# Mutating a helical minibinder against NosL

The starting design was a 76-residue minibinder with two helices, modelled against the nitrous oxide reductase accessory protein NosL from Shewanella. Its first helix made most of the contacts, many with target loops. All structures and binding effects described here were computed, not measured.

Target sequence: MKTTANLFRLRPWLAALLSGALLAGCGGEPQSQSQRLPVALERGDECHLCGMLIGTFPGPKGELYTKDSDRVKKFCSTRDLFSFLLDPEYLHQVKEVYVHDMGKSPWENPADDSFIDARSAWYVLGSTRDGAMGHTLASFGTEAAARSFMERFGGEVYRFEEIRLDML

Starting binder: SILKHKLARTEVKIYVTKQLIERHKKNYREVAKSNDPKAEEKLARAGELIIKNQIALILYQELRRILIILIKIFEQ

Predicted structure:
């Protein structure tokens, strides 16, 4: 009998705490949601997946951000980028994703200003052009550039959503 | 099931880890044949990455075995 009375004495205090939490949340400064941008590749940058130096390899590179960090993750190849982001451990954590547009950059030394949204890009898989330590995906800002690459070097054109882990 | 989802995730880790081992071994062989003035440093890095991934593979393969046993026990 005494135990139920103590529970009722705590309810007004709990309601006040809940009301206070709601007001504090409403009073917080609005946070503008802004898209995080690709960053320049630096000498000494290591691939987040394989650990090798990124700048020693030809072919398109990748960058991405996750929900839980503002630190960019950098990748020596689009193959490594997709191997990371298609892992079920990370799939729902990945937000902004960037790849080099190989229609705007030389294969041997892709330029930092050619990073584009990876989700909107076209990809060529199965071509004869190698990237970091083997086969990779060529990435392009336009379908026309991707098909021109495919005609020259072989392979097939895919969209971001069509790429599966078993294709890598 | 939760256990079957964890098993599928472990299979992905095994797949990726095996690929990384083979790629680092290839890179090791290529650097070993090269006249790269930084070959010693590159070989040490590649060797370290081979070992790290071989240890990770062993751990993931043990985890896979455990998950298969648990699925047989609790989901049969």
């Amino acid at each position: 009998m005494k135990t139920t009375a103590n529970l009722f004495r705590l309810r007004p205090w709990l309601a006040a705490l809940l009301s206070g939490a709601l007001l504090a949340g409403c009073g917080g400064e609005p946070q503008s949601q802004s898209q995080r941008l690709p960053v320049a590749l630096e000498r000494g940058d290591e691939c987040h997946l394989c650990g090798m130096l990124i700048g020693t390899f030809p072919g398109p590179k990748g960058e991405l951000y996750t929900k839980d960090s503002d630190r960019v993750k950098k990748f020596c190849s689009t193959r490594d980028l997709f191997s990371f982001l298609l892992d079920p451990e990370y799939l729902h954590q990945v937000k902004e994703v960037y790849v080099h547009d190989m229609g705007k950059s030389p294969w041997e030394n892709p330029a930092d200003d050619s990073f584009i949204d990876a989700r909107s890009a076209w990809y060529v898989l199965g071509s004869t052009r190698d990237g970091a330590m083997g086969h990779t995906l060529a990435s392009f800002g336009t379908e026309a550039a991707a098909r021109s690459f495919m005609e020259r070097f072989g392979g097939e054109v895919y969209r971001f959503e069509e790429i599966r882990l078993d294709m890598l | 099931s939760i256990l079957k989802h964890k098993l599928a995730r472990t299979e992905v880790k095994i797949y990726v880890t095996k690929q990384l081992i083979e790629r680092h071994k290839k890179n090791y062989r290529e650097v070993a044949k090269s006249n790269d003035p930084k070959a010693e440093e590159k070989l040490a890095r590649a060797g370290e990455l081979i070992i790290k991934n071989q240890i990770a593979l062993i751990l993931y393969q043990e985890l896979r075995r455990i998950l298969i046993i648990l699925i047989k026990i609790f989901e049969q």

Early in helix 1, binder R9 and V12 rested on target P88, K13 formed salt bridges with target D87 and E89, and Y15 lay against target L165. Binder V16 and L20 met target L49. Further along, binder R23 paired with target D80, H24 hydrogen-bonded to the backbone of target C50, and N27 touched target M133. From helix 2, binder R45 and L49 reached the target loop around G51.

Each mutant was compared with the baseline, meaning the best design up to that point.

## R45Y

With R45Y in helix 2, the binder was predicted to bind about as well as before. Arginine had formed a salt bridge with target E46 and a hydrogen bond to the backbone of target G51. Tyrosine kept that hydrogen bond but traded the salt bridge for contact with target M52, perhaps an even exchange. The starting design remained the baseline.

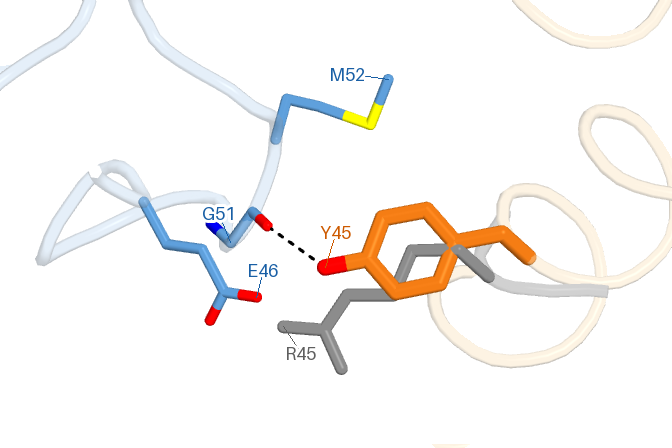
R45Y, with the old side chain in gray, the new one in orange, and target E46, G51 and M52 in blue. These views use one predicted model apiece and draw its polar contacts as dashes; a bond that most other predictions lack is treated as absent in the text.

## N27M and R45N

When N27M and R45N were made together, predicted binding went down. Binder position 27 switched its contact from target M133 to M52. Asparagine at 45 also touched M52, but lost arginine's links to target E46 and G51. Either mutation could have been responsible, and neither was kept.

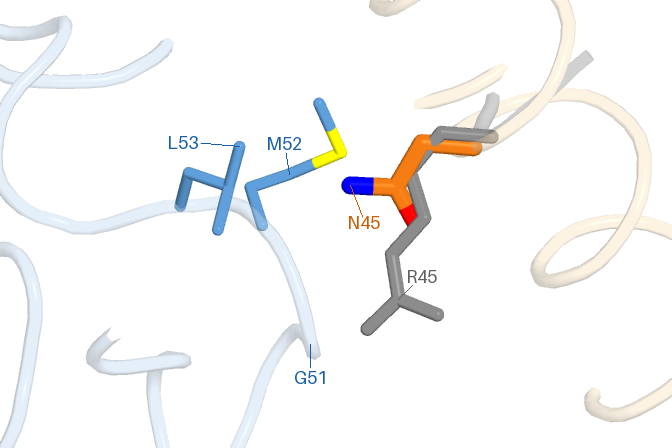
R45N near target G51, M52 and L53, with the old binder overlaid on the new pose.

## H24Y

Judged against the baseline, H24Y in helix 1 diminished modelled binding. Tyrosine preserved histidine's hydrogen bond to the target C50 backbone and its contacts with C50 and M52, and also reached target M133. The contacts do not explain the decline, although the larger ring may have fitted awkwardly. H24 stayed.

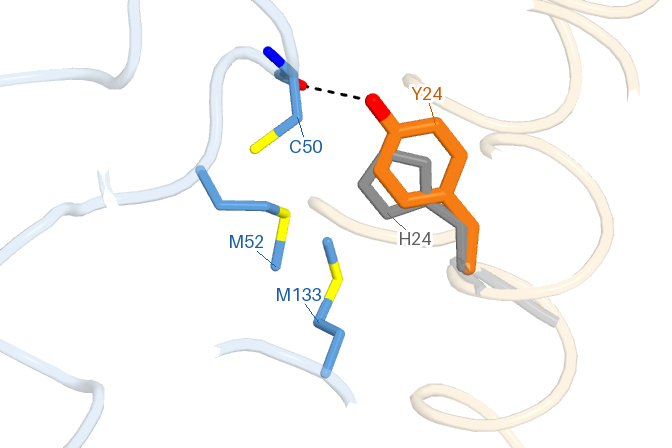
H24Y beside target C50, M52 and M133, with the old binder overlaid on the new pose.

## K13R

The K13R mutant was predicted to underperform the baseline by a wide margin. Lysine, on helix 1, had paired with both D87 and E89 in a target loop. Arginine retained D87, lost E89, and instead lay against and hydrogen-bonded to target Y90, while the binder's pose shifted. Its broad, flat tip may have suited this loop less well despite the equal charge. K13 was retained.

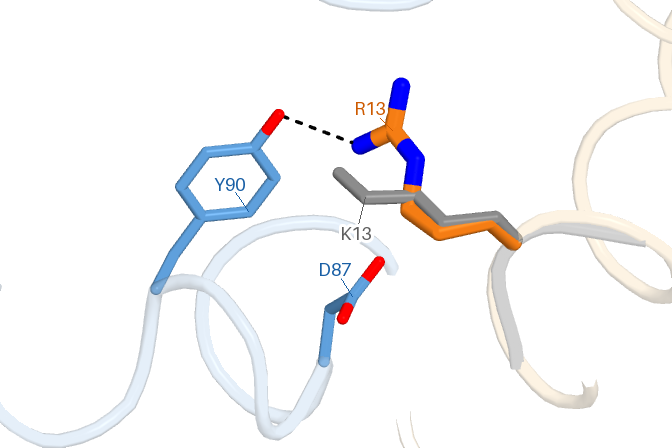
K13R with target D87 and Y90, the old binder superimposed on the new pose.

## R23M

R23M, in helix 1, probably impaired binding, according to the prediction. Arginine had touched target R79 and M133 and formed a salt bridge with target D80. Methionine lay against target C50 and M133 and removed the positive charge near R79, but losing the salt bridge apparently outweighed any relief from repulsion. The mutation was dropped.

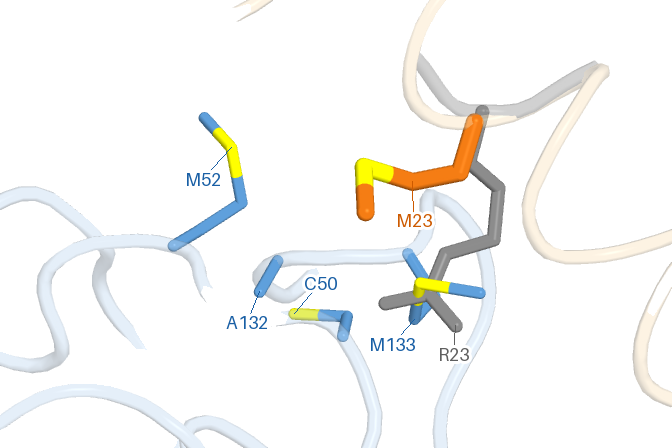
R23M among target C50, M52, A132 and M133, with the old binder overlaid on the new pose.

## R9E and R45L

Together, R9E and R45L made the design a better predicted binder. Glutamate at binder position 9 kept the contact with target P88 and also brushed target E89. Leucine at 45 gave up the polar links to target E46 and G51 for hydrophobic contact with target M52. This mutant alone could not show which mutation helped. Both entered the new baseline.

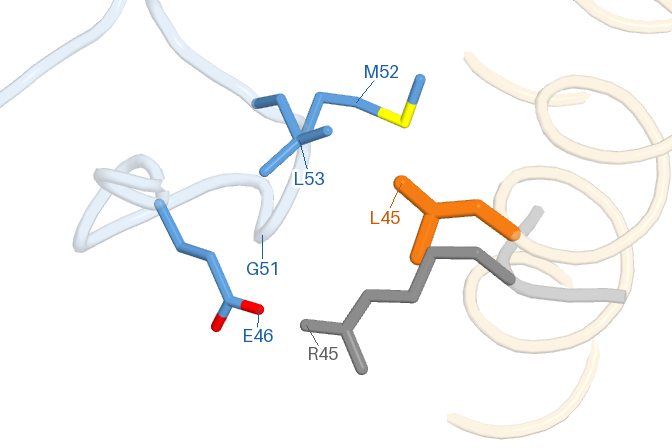
R45L alongside target E46, G51, M52 and L53.

## N27Y

When N27Y was made in helix 1, computed binding went up. Asparagine had touched only target M133, whereas tyrosine spanned target M52, F57 and M133. Aromatic rings sit well against methionine and phenylalanine, so fuller coverage of this hydrophobic patch plausibly explained the gain. Y27 was carried forward.

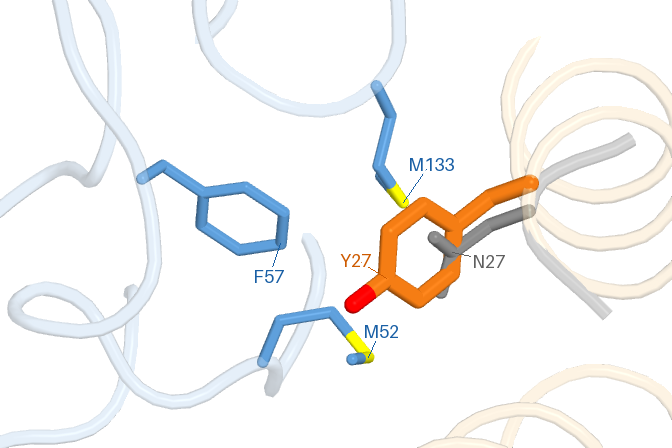
N27Y with target M52, F57 and M133.

## L45R

Compared with the baseline, the reversion L45R left predicted binding about the same. Arginine recovered the salt bridge to target E46 and the backbone hydrogen bond to target G51, and touched target M52 as leucine had. This indifference suggested that R9E had supplied the earlier paired gain, though Y27 had since changed the background. L45 stayed.

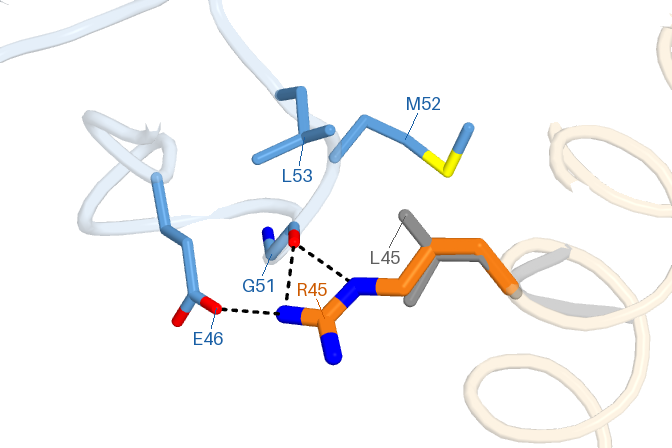
L45R alongside target E46, G51, M52 and L53.

## Y15F

The Y15F mutant performed much like the baseline in the prediction. From helix 1, either ring rested against L165 on a target helix. Tyrosine's hydroxyl therefore seemed to add little to this hydrophobic contact, and the baseline was unchanged.

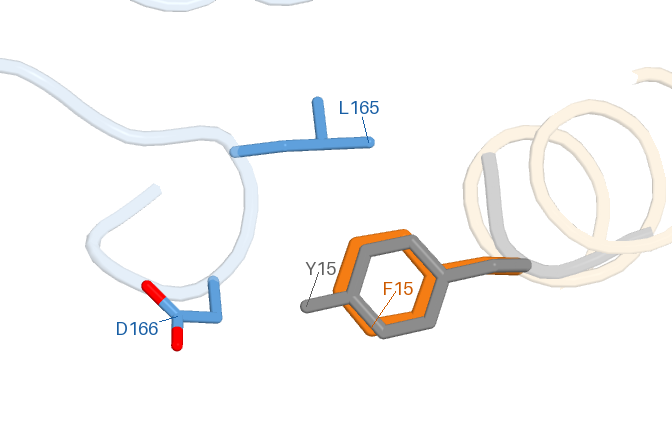
Y15F near target L165 and D166.

## R23Q

R23Q was predicted to impair binding. Glutamine still touched target R79 and M133 but, being neutral, could not preserve the salt bridge with target D80. A polar replacement had now fared like a nonpolar one, which pointed to the charge as important. The binder kept R23.

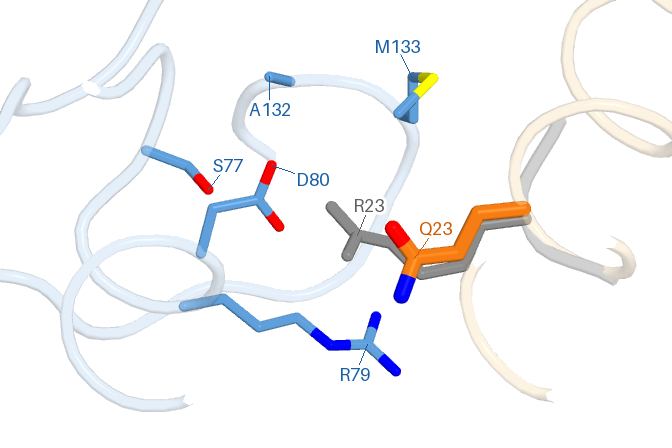
R23Q among target S77, R79, D80, A132 and M133.

## R23E

R23E made the design a far worse predicted binder. Glutamate kept contact with target M133 and formed a salt bridge with target R79, but placed negative charge beside target D80, arginine's former partner. Binder Y27 also lost its contact with M133. Pairing with R79 appeared to be no substitute for pairing with D80, and the mutation was discarded.

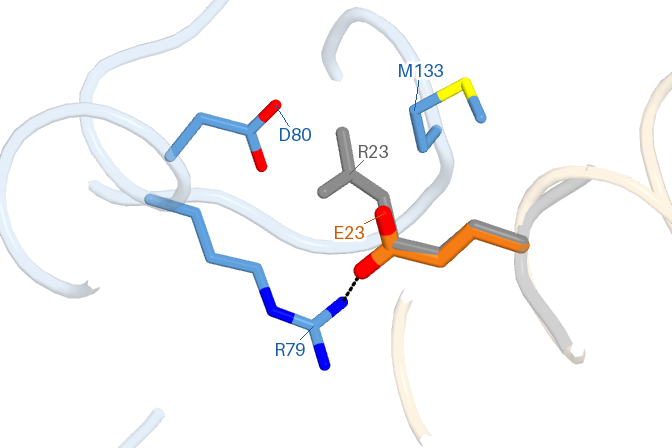
R23E with target R79, D80 and M133, the old binder superimposed on the new pose.

## E9R and Q19Y

With E9R and Q19Y, both in helix 1, modelled binding fell sharply. Binder E9 had only grazed target P88 and E89, and the restored arginine rested on P88. Binder Q19 had made slight contact with target R79 and L168, whereas tyrosine lay against R79 and hydrogen-bonded to target D80.

Elsewhere, binder K13 gained contact with target E89, but R23 lost its packing against target R79, and H24 against target M133. Tyrosine may have crowded the site used by binder R23, and E9R may have undone an earlier gain. Their effects could not be separated, and neither was kept.

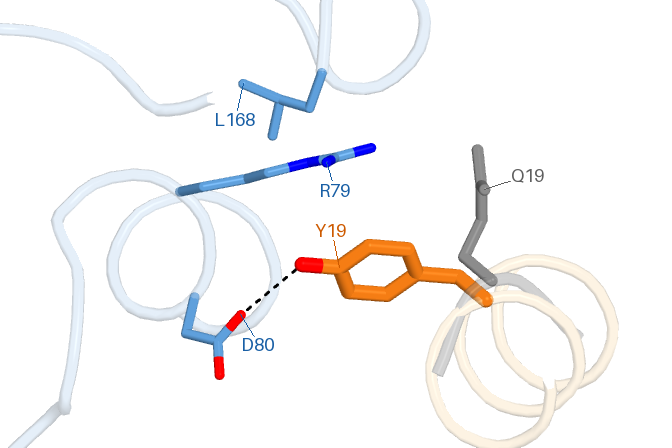
Q19Y beside target R79, D80 and L168.

## E9S

Judged against the baseline, E9S improved predicted binding. Where glutamate had skimmed target P88 and E89, serine sat against P88 and hydrogen-bonded to target D87. Binder H5 gained packing and a backbone hydrogen bond with target P88, while binder V16 reached target S83. A small, neutral side chain may have let helix 1 settle closer to this acidic loop. S9 joined the baseline.

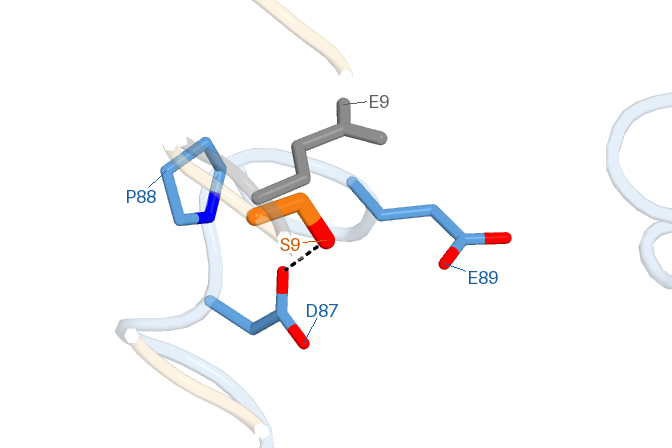
E9S near target D87, P88 and E89, with the old binder overlaid on the new pose.

## S9N

The S9N mutant was computed to underperform the baseline. Asparagine lost the hydrogen bond to target D87 and scarcely reached target P88. The new contacts of binder H5 and V16 vanished too, although binder K13 gained a hydrogen bond to target Y90. Being neutral and polar was apparently not enough, and serine's small size probably mattered. S9 stayed.

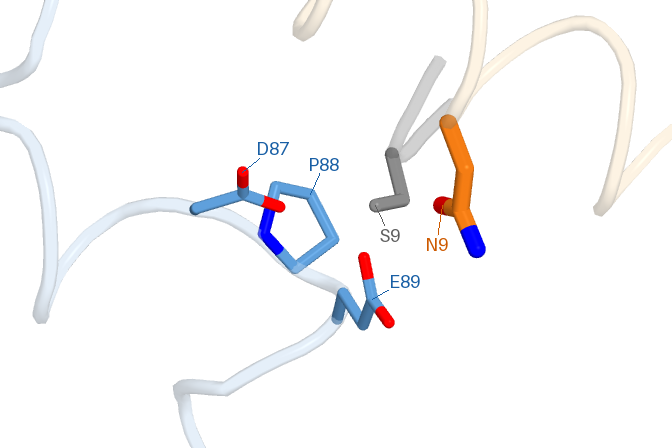
S9N near target D87, P88 and E89.

## A46S

A46S, in helix 2, probably made little difference to modelled binding. Serine made fuller contact with target M52 than alanine had, while binder H24 lost its packing against target C50. These small changes may have offset each other, and the baseline kept A46.

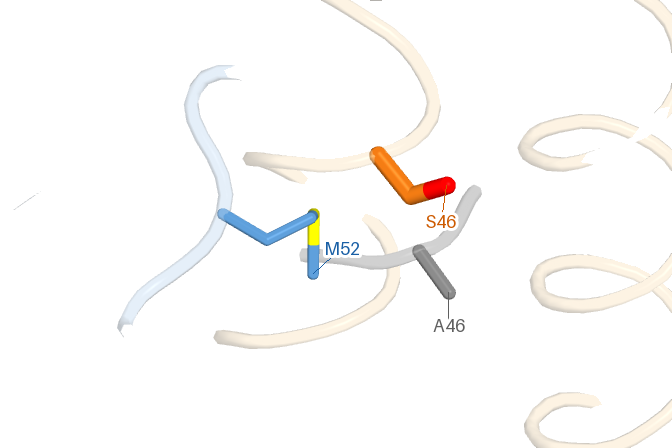
A46S beside target M52.

## Y15L and R23K

With Y15L and R23K, the binder was expected to bind about as well as the baseline. Leucine took over tyrosine's contact with target L165. Lysine kept the salt bridge to target D80 and contact with target M133, but lost arginine's packing on target R79 and its hydrogen bond to the target A132 backbone. Binder Q19 also lost a hydrogen bond to R79. Tolerance of those losses supported the idea that the D80 pairing mattered most here. Neither mutation was adopted.

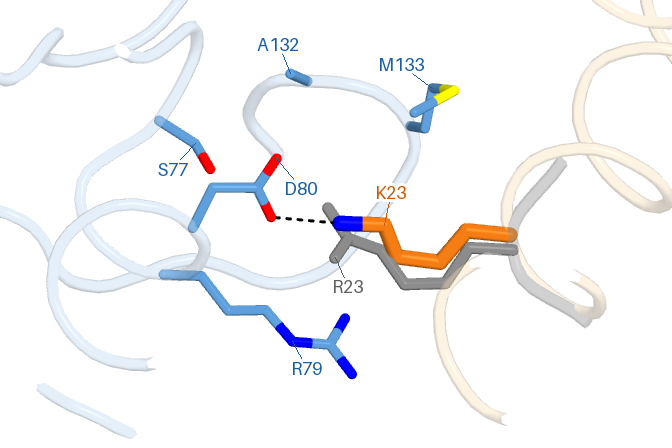
R23K among target S77, R79, D80, A132 and M133.

## H24L and F74Y

When H24L and F74Y were combined, predicted binding stayed roughly level. Leucine kept histidine's contacts with target M52 and M133 but lost those with target C50, including the backbone hydrogen bond. Binder position 74, in helix 2, had no consistent target contact before or after. The hydrogen bond thus seemed dispensable, although H24L was not tested alone. The baseline stood.

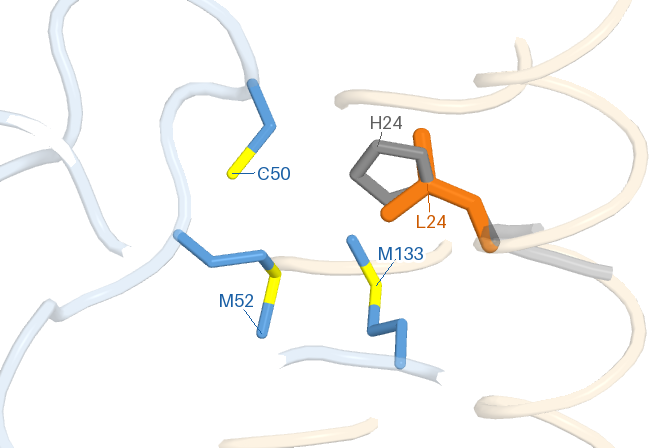
H24L beside target C50, M52 and M133.

## The best design: R9S, N27Y and R45L

The best design overall was the baseline established by E9S. It differed from the start by R9S, N27Y and R45L, was predicted to bind far better, and had a confidently modelled interface.

Final binder: SILKHKLASTEVKIYVTKQLIERHKKYYREVAKSNDPKAEEKLALAGELIIKNQIALILYQELRRILIILIKIFEQ

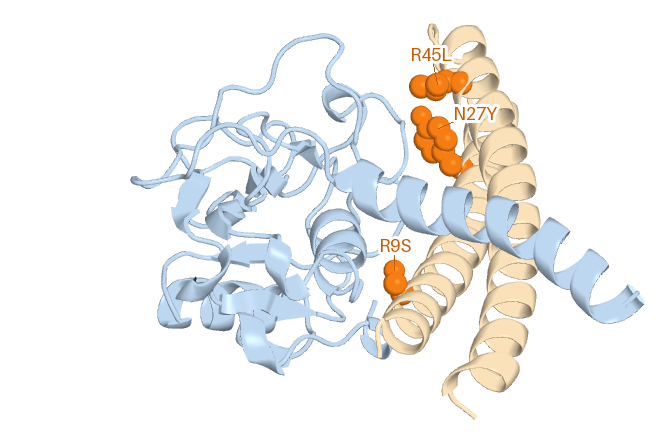
The final complex, with the target in pale blue, the binder in pale orange, and side chains that differ from the start as orange spheres.

## What NosL wanted from a binder

The predictions favored an interface carried mainly by helix 1. Facing the target's D87–E89 loop, they preferred a small hydrogen-bonding serine at binder position 9 and lysine at 13. Further along, they favored a positive side chain at 23 to pair with target D80, and tyrosine at 27 to cover target M52, F57 and M133. Binder V12, V16, L20 and L49 supplied hydrophobic contacts but were never varied.

Other binder positions were more forgiving. Position 15 accepted aromatic or aliphatic side chains, 24 histidine or leucine, 45 leucine, arginine or tyrosine, and 46 alanine or serine.

The predictions disfavored the larger residues tried at binder position 9, arginine at 13, neutral and especially acidic replacements at 23, and tyrosine at 24. Tyrosine at 19, methionine at 27 and asparagine at 45 remained suspect, but each appeared only alongside another mutation.